A phenylalanine on a loop of the target, flanked by aspartates and a proline, lies at the heart of the site this nanobody is modelled to cover. The target is a CBM35 domain-containing protein from Kribbella, possibly just one domain of it. Every structure and effect described here comes from a computed prediction of the interface, and none is measured.

Target sequence: MSAVRVVAGLALQVFLHGWMNGSRHLYVADVGWANDYPVVRGSRVRTEAERGMLNNCRVRTGAAGASQGAVAAYIDFPDSWVQNSVYAPVAGSYTLYVGYANGTSTTGTHGVVVNGNNQGVVSYPLTGWDNWREASTSITLAAGWNTVRLTKGDSYTEVDYLESQ

Starting nanobody: QVQLVESGGGLVQAGGSLRLSCAASGSISSFDRMGWYRQAPGKQRDFLAVIDTDGGTYYADSVKGRFTISRDNAKNTAYLQMNSLKVEDTAVYYCAAARYGPSFSFYWGQGTQVTVSS

In silico complex, binder last:
Amino acid sequence: MSAVRVVAGLALQVFLHGWMNGSRHLYVADVGWANDYPVVRGSRVRTEAERGMLNNCRVRTGAAGASQGAVAAYIDFPDSWVQNSVYAPVAGSYTLYVGYANGTSTTGTHGVVVNGNNQGVVSYPLTGWDNWREASTSITLAAGWNTVRLTKGDSYTEVDYLESQ
Amino acid sequence: QVQLVESGGGLVQAGGSLRLSCAASGSISSFDRMGWYRQAPGKQRDFLAVIDTDGGTYYADSVKGRFTISRDNAKNTAYLQMNSLKVEDTAVYYCAAARYGPSFSFYWGQGTQVTVSS
Repeated sequence: MSAVRVVAGLALQVFLHGWMNGSRHLYVADVGWANDYPVVRGSRVRTEAERGMLNNCRVRTGAAGASQGAVAAYIDFPDSWVQNSVYAPVAGSYTLYVGYANGTSTTGTHGVVVNGNNQGVVSYPLTGWDNWREASTSITLAAGWNTVRLTKGDSYTEVDYLESQ
Repeated sequence: QVQLVESGGGLVQAGGSLRLSCAASGSISSFDRMGWYRQAPGKQRDFLAVIDTDGGTYYADSVKGRFTISRDNAKNTAYLQMNSLKVEDTAVYYCAAARYGPSFSFYWGQGTQVTVSS
């Protein structure tokens, strides 16, 4: 059973991770708040790319092997982007993970924009279409809610999900 | 080598219409998506419209109802029909196109001037 103590302001939360193999595990982690629910740093938070905001791109359904069978596609024009909200309990450096497939003949990229600030690119080695893999890059998040936007790079790579940790 | 060439720009009075064309040259079979942008003096290049191979379209809010994008896939050509033109539509208009193949390619046209006088 997990216990969470709510304390005004910044608080150190203790999570009981329940029992495993007859023993208890205790975690101590930074805690933030999203709509009165605690969020613990170090958790991967997945957001399906096709469920975020889209501009000049669209969802492709029937993507075998993708989460929910759907992907964000056509991130190919200067105004094309997909954007998700990502919560960070504390400001700092996080790893952005992107589920993707790249069936082209070259390594692809998308631009990465956090809260309107360009933070470089995420790169996509070849996988073959419908062969979903994970790419990563480092991003800087503010405490609280952040926008993470993937923008046109040099690929028509399809995006399944975004996660931060 | 692929070039996009815009035509149909010029001077028009407010309330008038123009039709822009964007034709591809070179040895290319087709584009997957074609679109239009514009850039007024001192401003960033703004998105106007895009059209997919199957005819799906997407428009910027500022031009919905006045501008219509279309394409002729056999000619590898995109069109922008601009009606009810305003002085604020004065800009250089750029065609853009994306091609999906073994690798991704993206192309800009050279631009065509549209000037709307009051």

Numbering runs sequentially along each chain and follows no antibody scheme. That phenylalanine, target Phe77, is surrounded by the binder's Arg33, Tyr37, Val50, Ala98 and Phe106. The binder's CDR2 meets target Asn55, Asn56 and Arg58, while its CDR3 reaches across target Asp76 to Tyr156 and Ser105. Each mutant is compared with the parent sequence, meaning the best design so far.

The first replacement is aspartate 54 to alanine, at a CDR2 position that only grazes target Arg58. Predicted binding is weaker. The alanine makes no lasting contact, and the backbone of binder Gly101 loses its hydrogen bond to target Tyr156. The aspartate may offer a useful attraction to the positive arginine even without close contact.

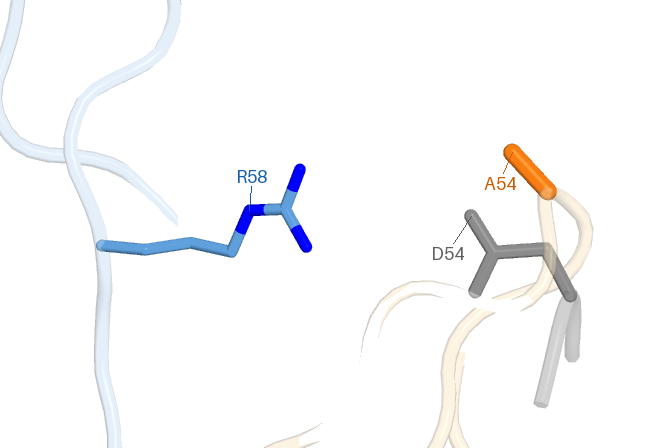
Binder aspartate 54 to alanine is shown beside target Arg58, with the old side chain gray, the new one orange and the target blue. These views use one predicted model apiece and draw its polar contacts as dashes; the description keeps to bonds found in a majority of the models.

Alanine 96 to phenylalanine enlarges a residue at the base of CDR3 that just brushes target Phe77. The mutant comes out far behind in the prediction. No reliable arrangement of the complex emerges, perhaps because there is no room here for a ring.

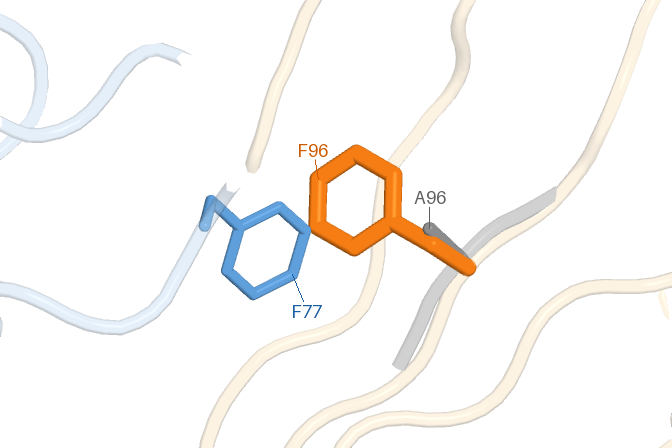
Binder alanine 96 to phenylalanine is overlaid on the parent's pose beside target Phe77.

Phenylalanine 104 to tryptophan alters a CDR3 ring that rests against target Asp76, Lys152, Ser155 and Tyr156. This is predicted to impair binding. Tryptophan keeps those neighbours, but binder Gly101 loses its bond to target Tyr156, suggesting that the larger ring nudges the loop aside.

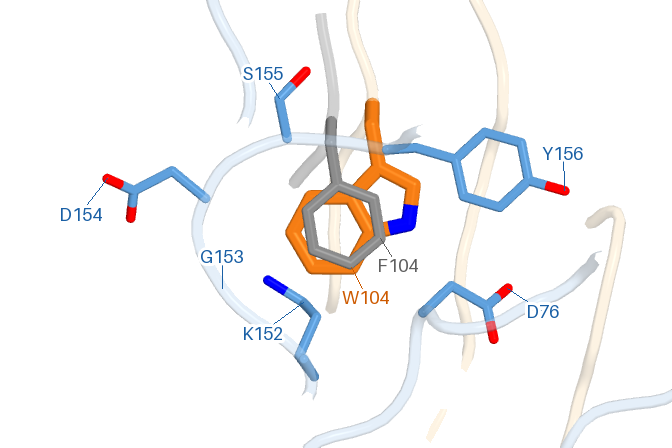
Binder phenylalanine 104 to tryptophan appears with target Asp76 and the stretch from Lys152 to Tyr156.

In CDR1, the next replacement is arginine 33 to tyrosine. The arginine forms a salt bridge with target Asp76, hydrogen bonds to target Asn56 and the Tyr74 backbone, and lies against target Phe77. Predicted binding is much weaker, and the nanobody's placement becomes uncertain. A neutral ring probably cannot stand in for a charged group that donates hydrogen bonds in several directions.

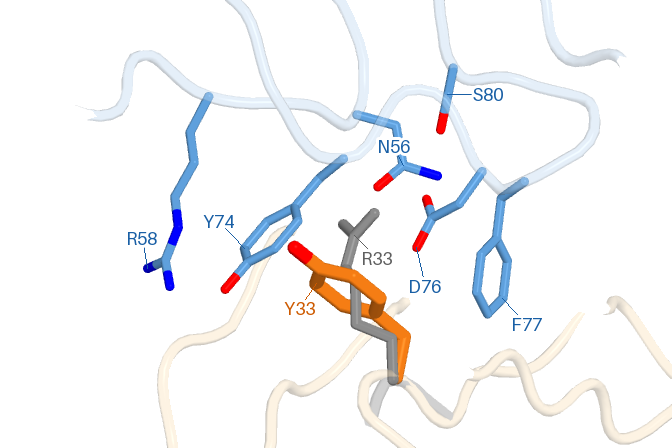
Binder arginine 33 to tyrosine is superimposed on the parent's pose near target Asn56, Tyr74, Asp76 and Phe77.

Alanine 96 to glycine removes the binder methyl group at the edge of target Phe77. The prediction puts this mutant far behind, with no dependable pose. Since phenylalanine also fares badly, alanine may be small enough to fit while steadying the backbone better than glycine.

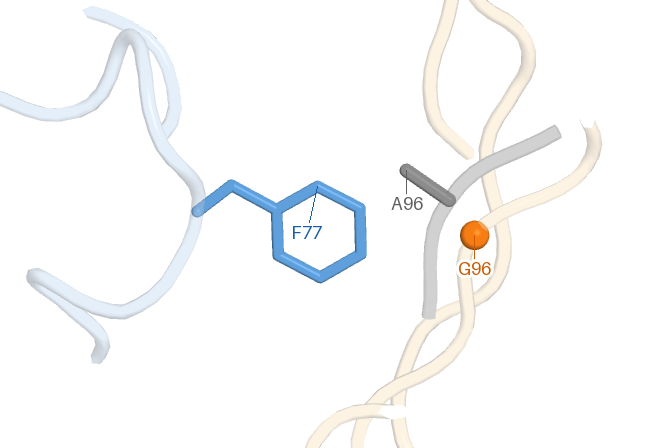
Binder alanine 96 to glycine is drawn with target Phe77.

Glycine 101 to alanine adds a methyl group where the CDR3 backbone hydrogen bonds to target Tyr156. Binding is predicted to be weaker. That bond disappears, as do those from neighbouring binder Pro102 to target Ser105. Glycine allows backbone angles that other residues resist, and this turn may depend on them.

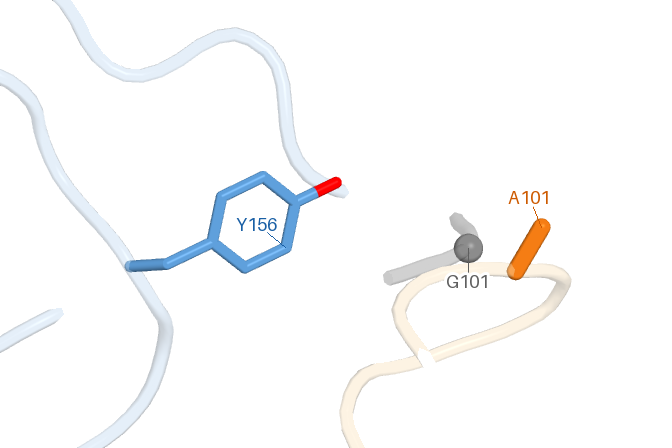
Binder glycine 101 to alanine is shown next to target Tyr156.

Arginine 33 to tryptophan again exchanges the binder side chain that links target Asn56, Tyr74, Asp76 and Phe77. It is predicted to impair binding severely, and the complex cannot be placed with confidence. As with tyrosine, aromatic surface seems a poor substitute for arginine's charge and hydrogen bonding.

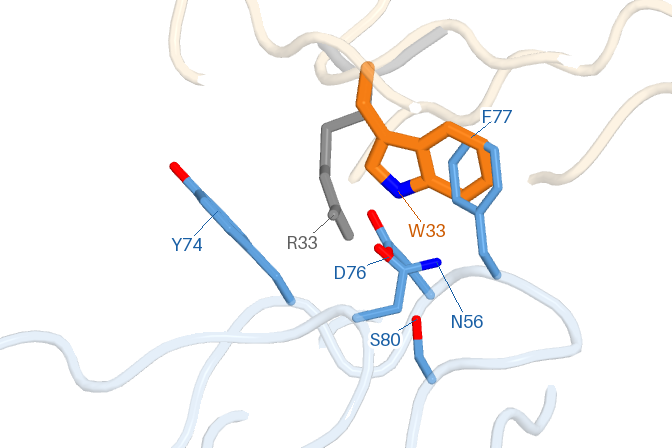
Binder arginine 33 to tryptophan is laid over the parent's pose among target Asn56, Tyr74, Asp76 and Phe77.

Alanine 98 to isoleucine puts a branched side chain where CDR3 touches target Phe77. The mutant comes out behind in the prediction. Isoleucine touches target Asp76 as well as Phe77, and target Asn56 loses its hydrogen bonds to binder Arg33 while bonding to binder Tyr37. In this parent, extra bulk apparently disturbs the polar network nearby.

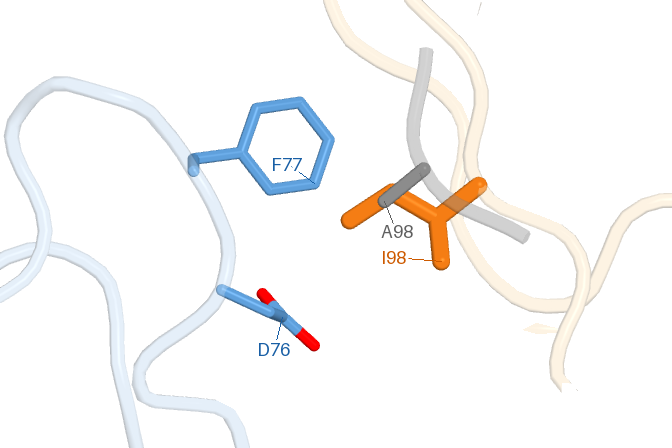
Binder alanine 98 to isoleucine appears beside target Asp76 and Phe77.

Glycine 56 to isoleucine changes a CDR2 residue that has no consistent contact with the target. Predicted binding is stronger, and this mutant becomes the parent sequence. Isoleucine lies against target Arg58. Although arginine ends in a charge, its long hydrocarbon stem can suit a nonpolar neighbour, which may explain the gain.

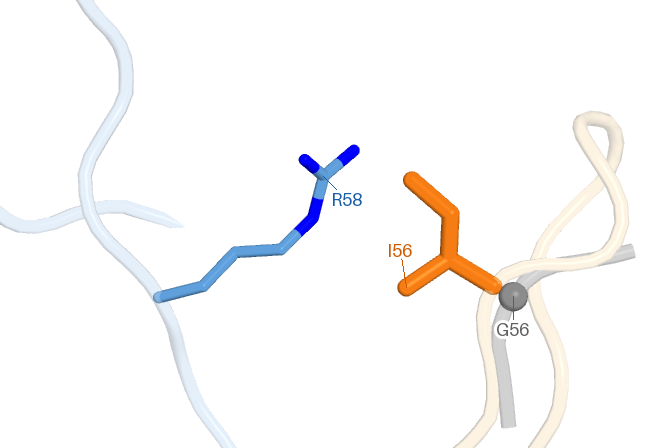
Binder glycine 56 to isoleucine is shown with target Arg58.

Alanine 98 to phenylalanine places a ring at a binder position that now touches both Asp76 and Phe77 of the target. Predicted binding is far weaker, with no trustworthy pose. Together with the isoleucine result, this suggests that CDR3, in its present sequence, accommodates bulk here poorly.

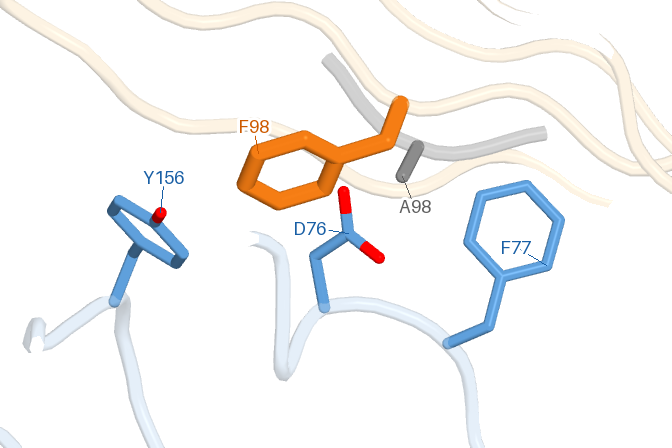
Binder alanine 98 to phenylalanine is drawn with target Asp76, Phe77 and Tyr156.

The next mutant combines aspartate 52 to lysine with tyrosine 100 to glutamine. The binder's aspartate forms a salt bridge with target Arg58, and its tyrosine sits against target Tyr74, Asp76 and Tyr156, hydrogen bonding to Asp76. The pair comes out far behind in the prediction and leaves the binding mode unresolved. Lysine could repel the arginine and glutamine gives up aromatic packing, but their effects cannot be separated.

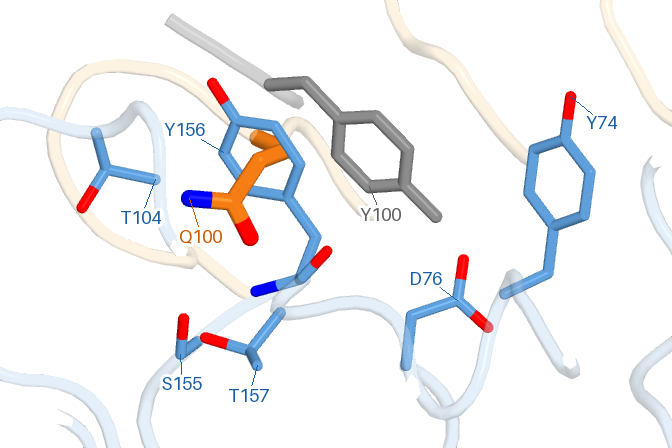
Binder tyrosine 100 to glutamine is overlaid on the parent's pose near target Tyr74, Asp76 and Tyr156.

Tyrosine 100 to arginine replaces that same binder ring among target Tyr74, Asp76 and Tyr156, this time alone. It is predicted to improve binding and is carried forward. Arginine still lies against both target tyrosines and forms a salt bridge with Asp76, so it probably gains by matching the charge while preserving packing. Elsewhere, binder Ser103 gains a hydrogen bond to target Ser105, and some packing contacts shift.

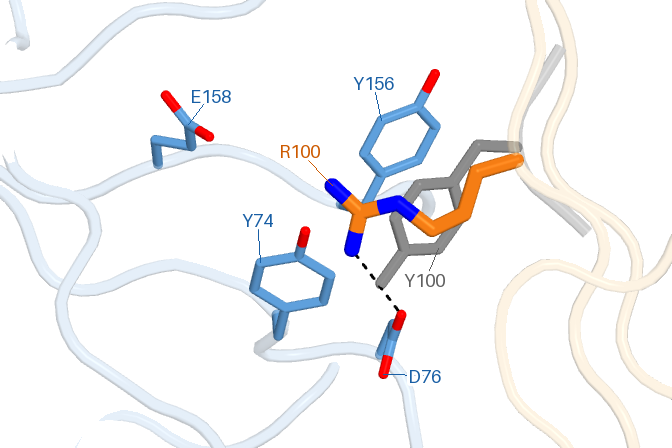
Binder tyrosine 100 to arginine appears with target Tyr74, Asp76, Tyr156 and Glu158.

Serine 103 to glutamine and phenylalanine 104 to tyrosine come together in CDR3. The serine hydrogen bonds to target Ser105, and the ring contacts target Asp76, Lys152, Ser155 and Tyr156. This mutant comes out ahead in the prediction and becomes the parent sequence. Glutamine only skims target Ser105, whereas tyrosine keeps the ring's contacts and adds a hydrogen bond to the target Asp76 backbone. The backbone of binder Arg100 also bonds to target Tyr156. The new hydroxyl is a plausible contributor, but neither replacement is tested alone.

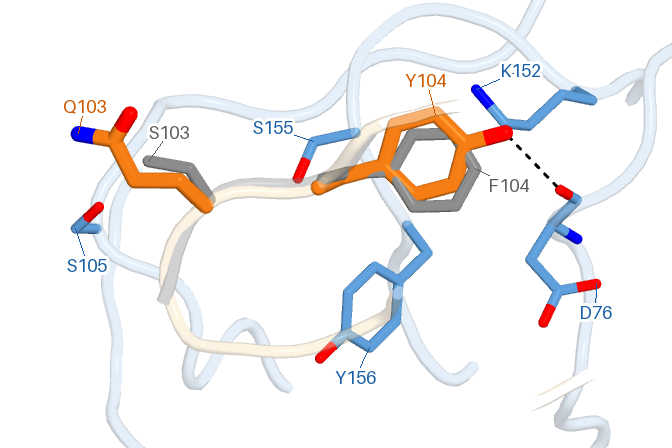
Binder serine 103 to glutamine and phenylalanine 104 to tyrosine are shown with target Asp76, Ser105, Lys152, Ser155 and Tyr156.

Threonine 53 to aspartate is paired with alanine 98 to phenylalanine. The binder's threonine has no regular target partner, and its alanine touches target Phe77. Predicted binding is about the same, so the parent sequence stays. The new aspartate makes no stable contact, while the ring reaches target Asp76, Phe77 and Tyr156. Binder Asp54 gains a salt bridge to target Arg58, but binder Arg100 loses packing and binder Arg33 loses its bond to the target Asn56 backbone. Gains and losses may cancel.

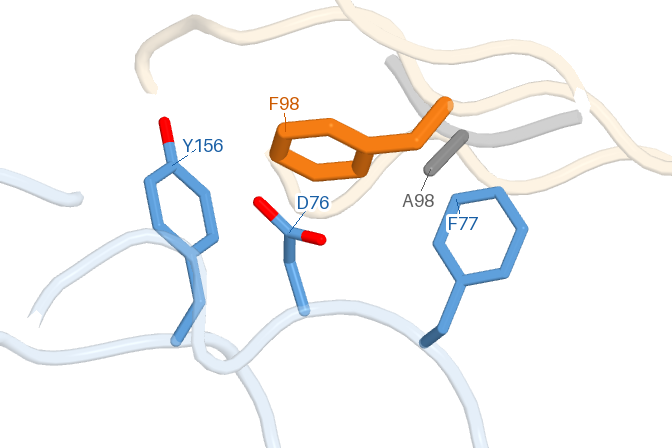
Binder alanine 98 to phenylalanine is pictured among target Asp76, Phe77 and Tyr156.

Tyrosine 104 to valine shortens the binder side chain that bonds to the target Asp76 backbone and lies along target Lys152, Ser155 and Tyr156. The prediction is for much weaker binding. Valine touches target Thr104, Ser155 and Tyr156 but no longer reaches Asp76 or Lys152, and binder Arg100 and Gly101 lose their backbone bonds to target Tyr156. Given the tryptophan result, a single six-membered ring seems the best size for seating this loop.

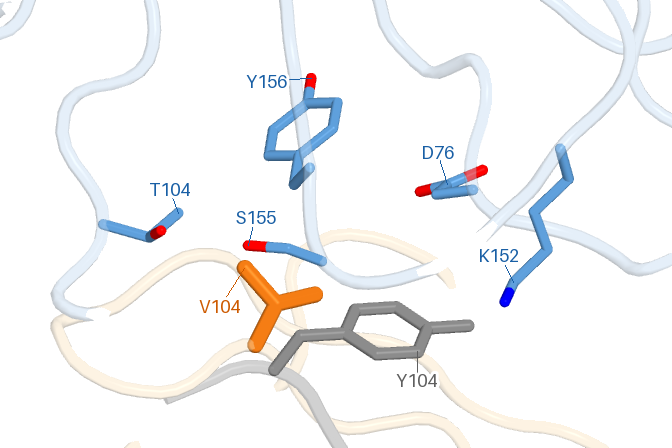
Binder tyrosine 104 to valine is drawn with target Asp76, Thr104, Lys152, Ser155 and Tyr156.

Alanine 98 to phenylalanine is now made alone in the current parent, where the alanine contacts target Phe77. It comes out roughly level in the prediction and is not kept. The ring meets target Asp76, Phe77 and Tyr156, while binder Arg100 leaves target Tyr74 and Asp76, salt bridge included, for target Trp129. The same replacement was very costly earlier, so the intervening changes at binder positions 100, 103 and 104 appear to make it tolerable, possibly because a flexible arginine can move aside.

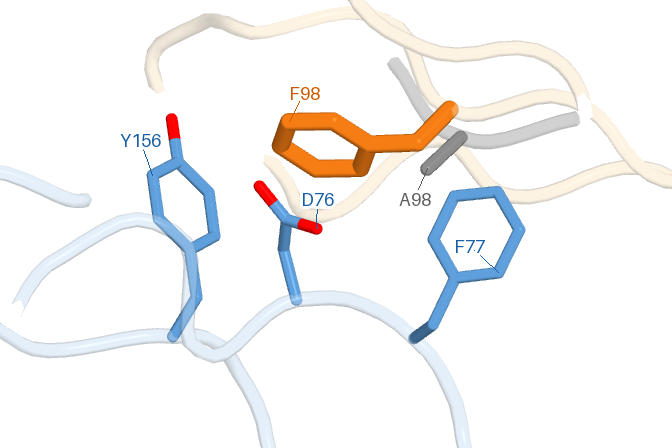
Binder alanine 98 to phenylalanine is seen alongside target Asp76, Phe77 and Tyr156.

Isoleucine 28 to valine trims a CDR1 residue with no sustained target contact. Predicted binding is essentially unchanged, and the parent sequence is retained. Valine finds no partner either, as expected for a conservative replacement outside the interface.

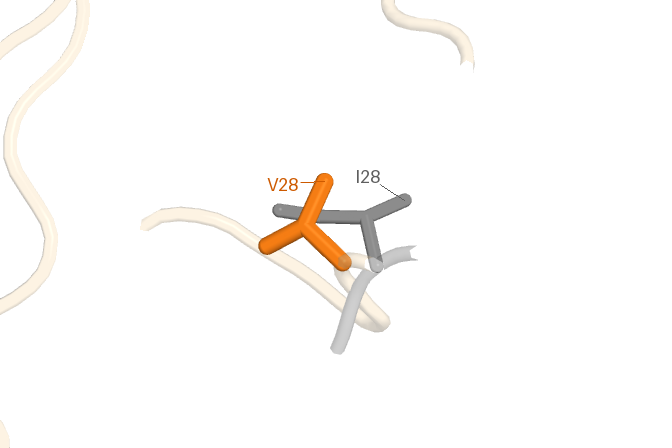
Binder isoleucine 28 to valine is shown with no target residue near enough to draw.

Tyrosine 58 to tryptophan enlarges a CDR2 ring that rests on, and hydrogen bonds to, target Asn55 and Asn56. The mutant is about even with the parent in the prediction and is not adopted. Tryptophan covers target Leu54, Asn55 and Asn56 without those hydrogen bonds, so broader packing may offset their loss.

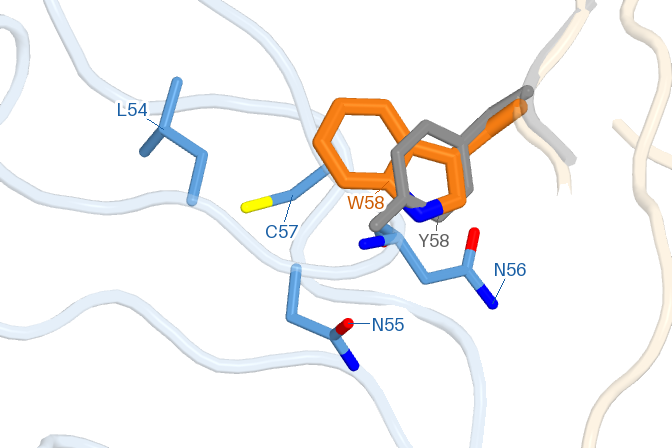
Binder tyrosine 58 to tryptophan appears with target Leu54, Asn55, Asn56 and Cys57.

The best design overall carries glycine 56 to isoleucine, tyrosine 100 to arginine, serine 103 to glutamine and phenylalanine 104 to tyrosine. Its predicted binding is far stronger than that of the starting nanobody, and its interface is modelled with confidence.

Final sequence: QVQLVESGGGLVQAGGSLRLSCAASGSISSFDRMGWYRQAPGKQRDFLAVIDTDGITYYADSVKGRFTISRDNAKNTAYLQMNSLKVEDTAVYYCAAARRGPQYSFYWGQGTQVTVSS

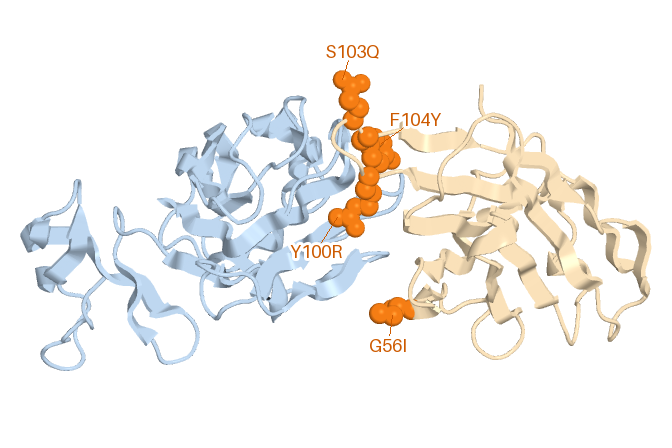
The whole final complex shows the target in pale blue and the binder in pale orange, with side chains that differ from the start as orange spheres.

Against this target, the predictions favor a binder that meets target Asp76 with arginines at positions 33 and 100 and encloses target Phe77 with its own Tyr37, Val50, Ala98 and Phe106. Along target Lys152, Ser155 and Tyr156, they favor a single aromatic ring at binder position 104, with tyrosine, accompanied by Gln103, doing best. Binder Gly101 and Pro102 supply backbone hydrogen bonds to target Tyr156 and Ser105. Target Arg58 is best matched by acidic binder residues at 52 and 54 and a nonpolar side chain at 56, while binder position 58 accepts tyrosine or tryptophan.

In the binder, the predictions argue against aromatics at 33, glycine or phenylalanine in place of Ala96, even a methyl group at 101, and valine or tryptophan at 104. Bulk at 98 is harmful or at best neutral, depending on the rest of CDR3, so alanine remains the safer choice there.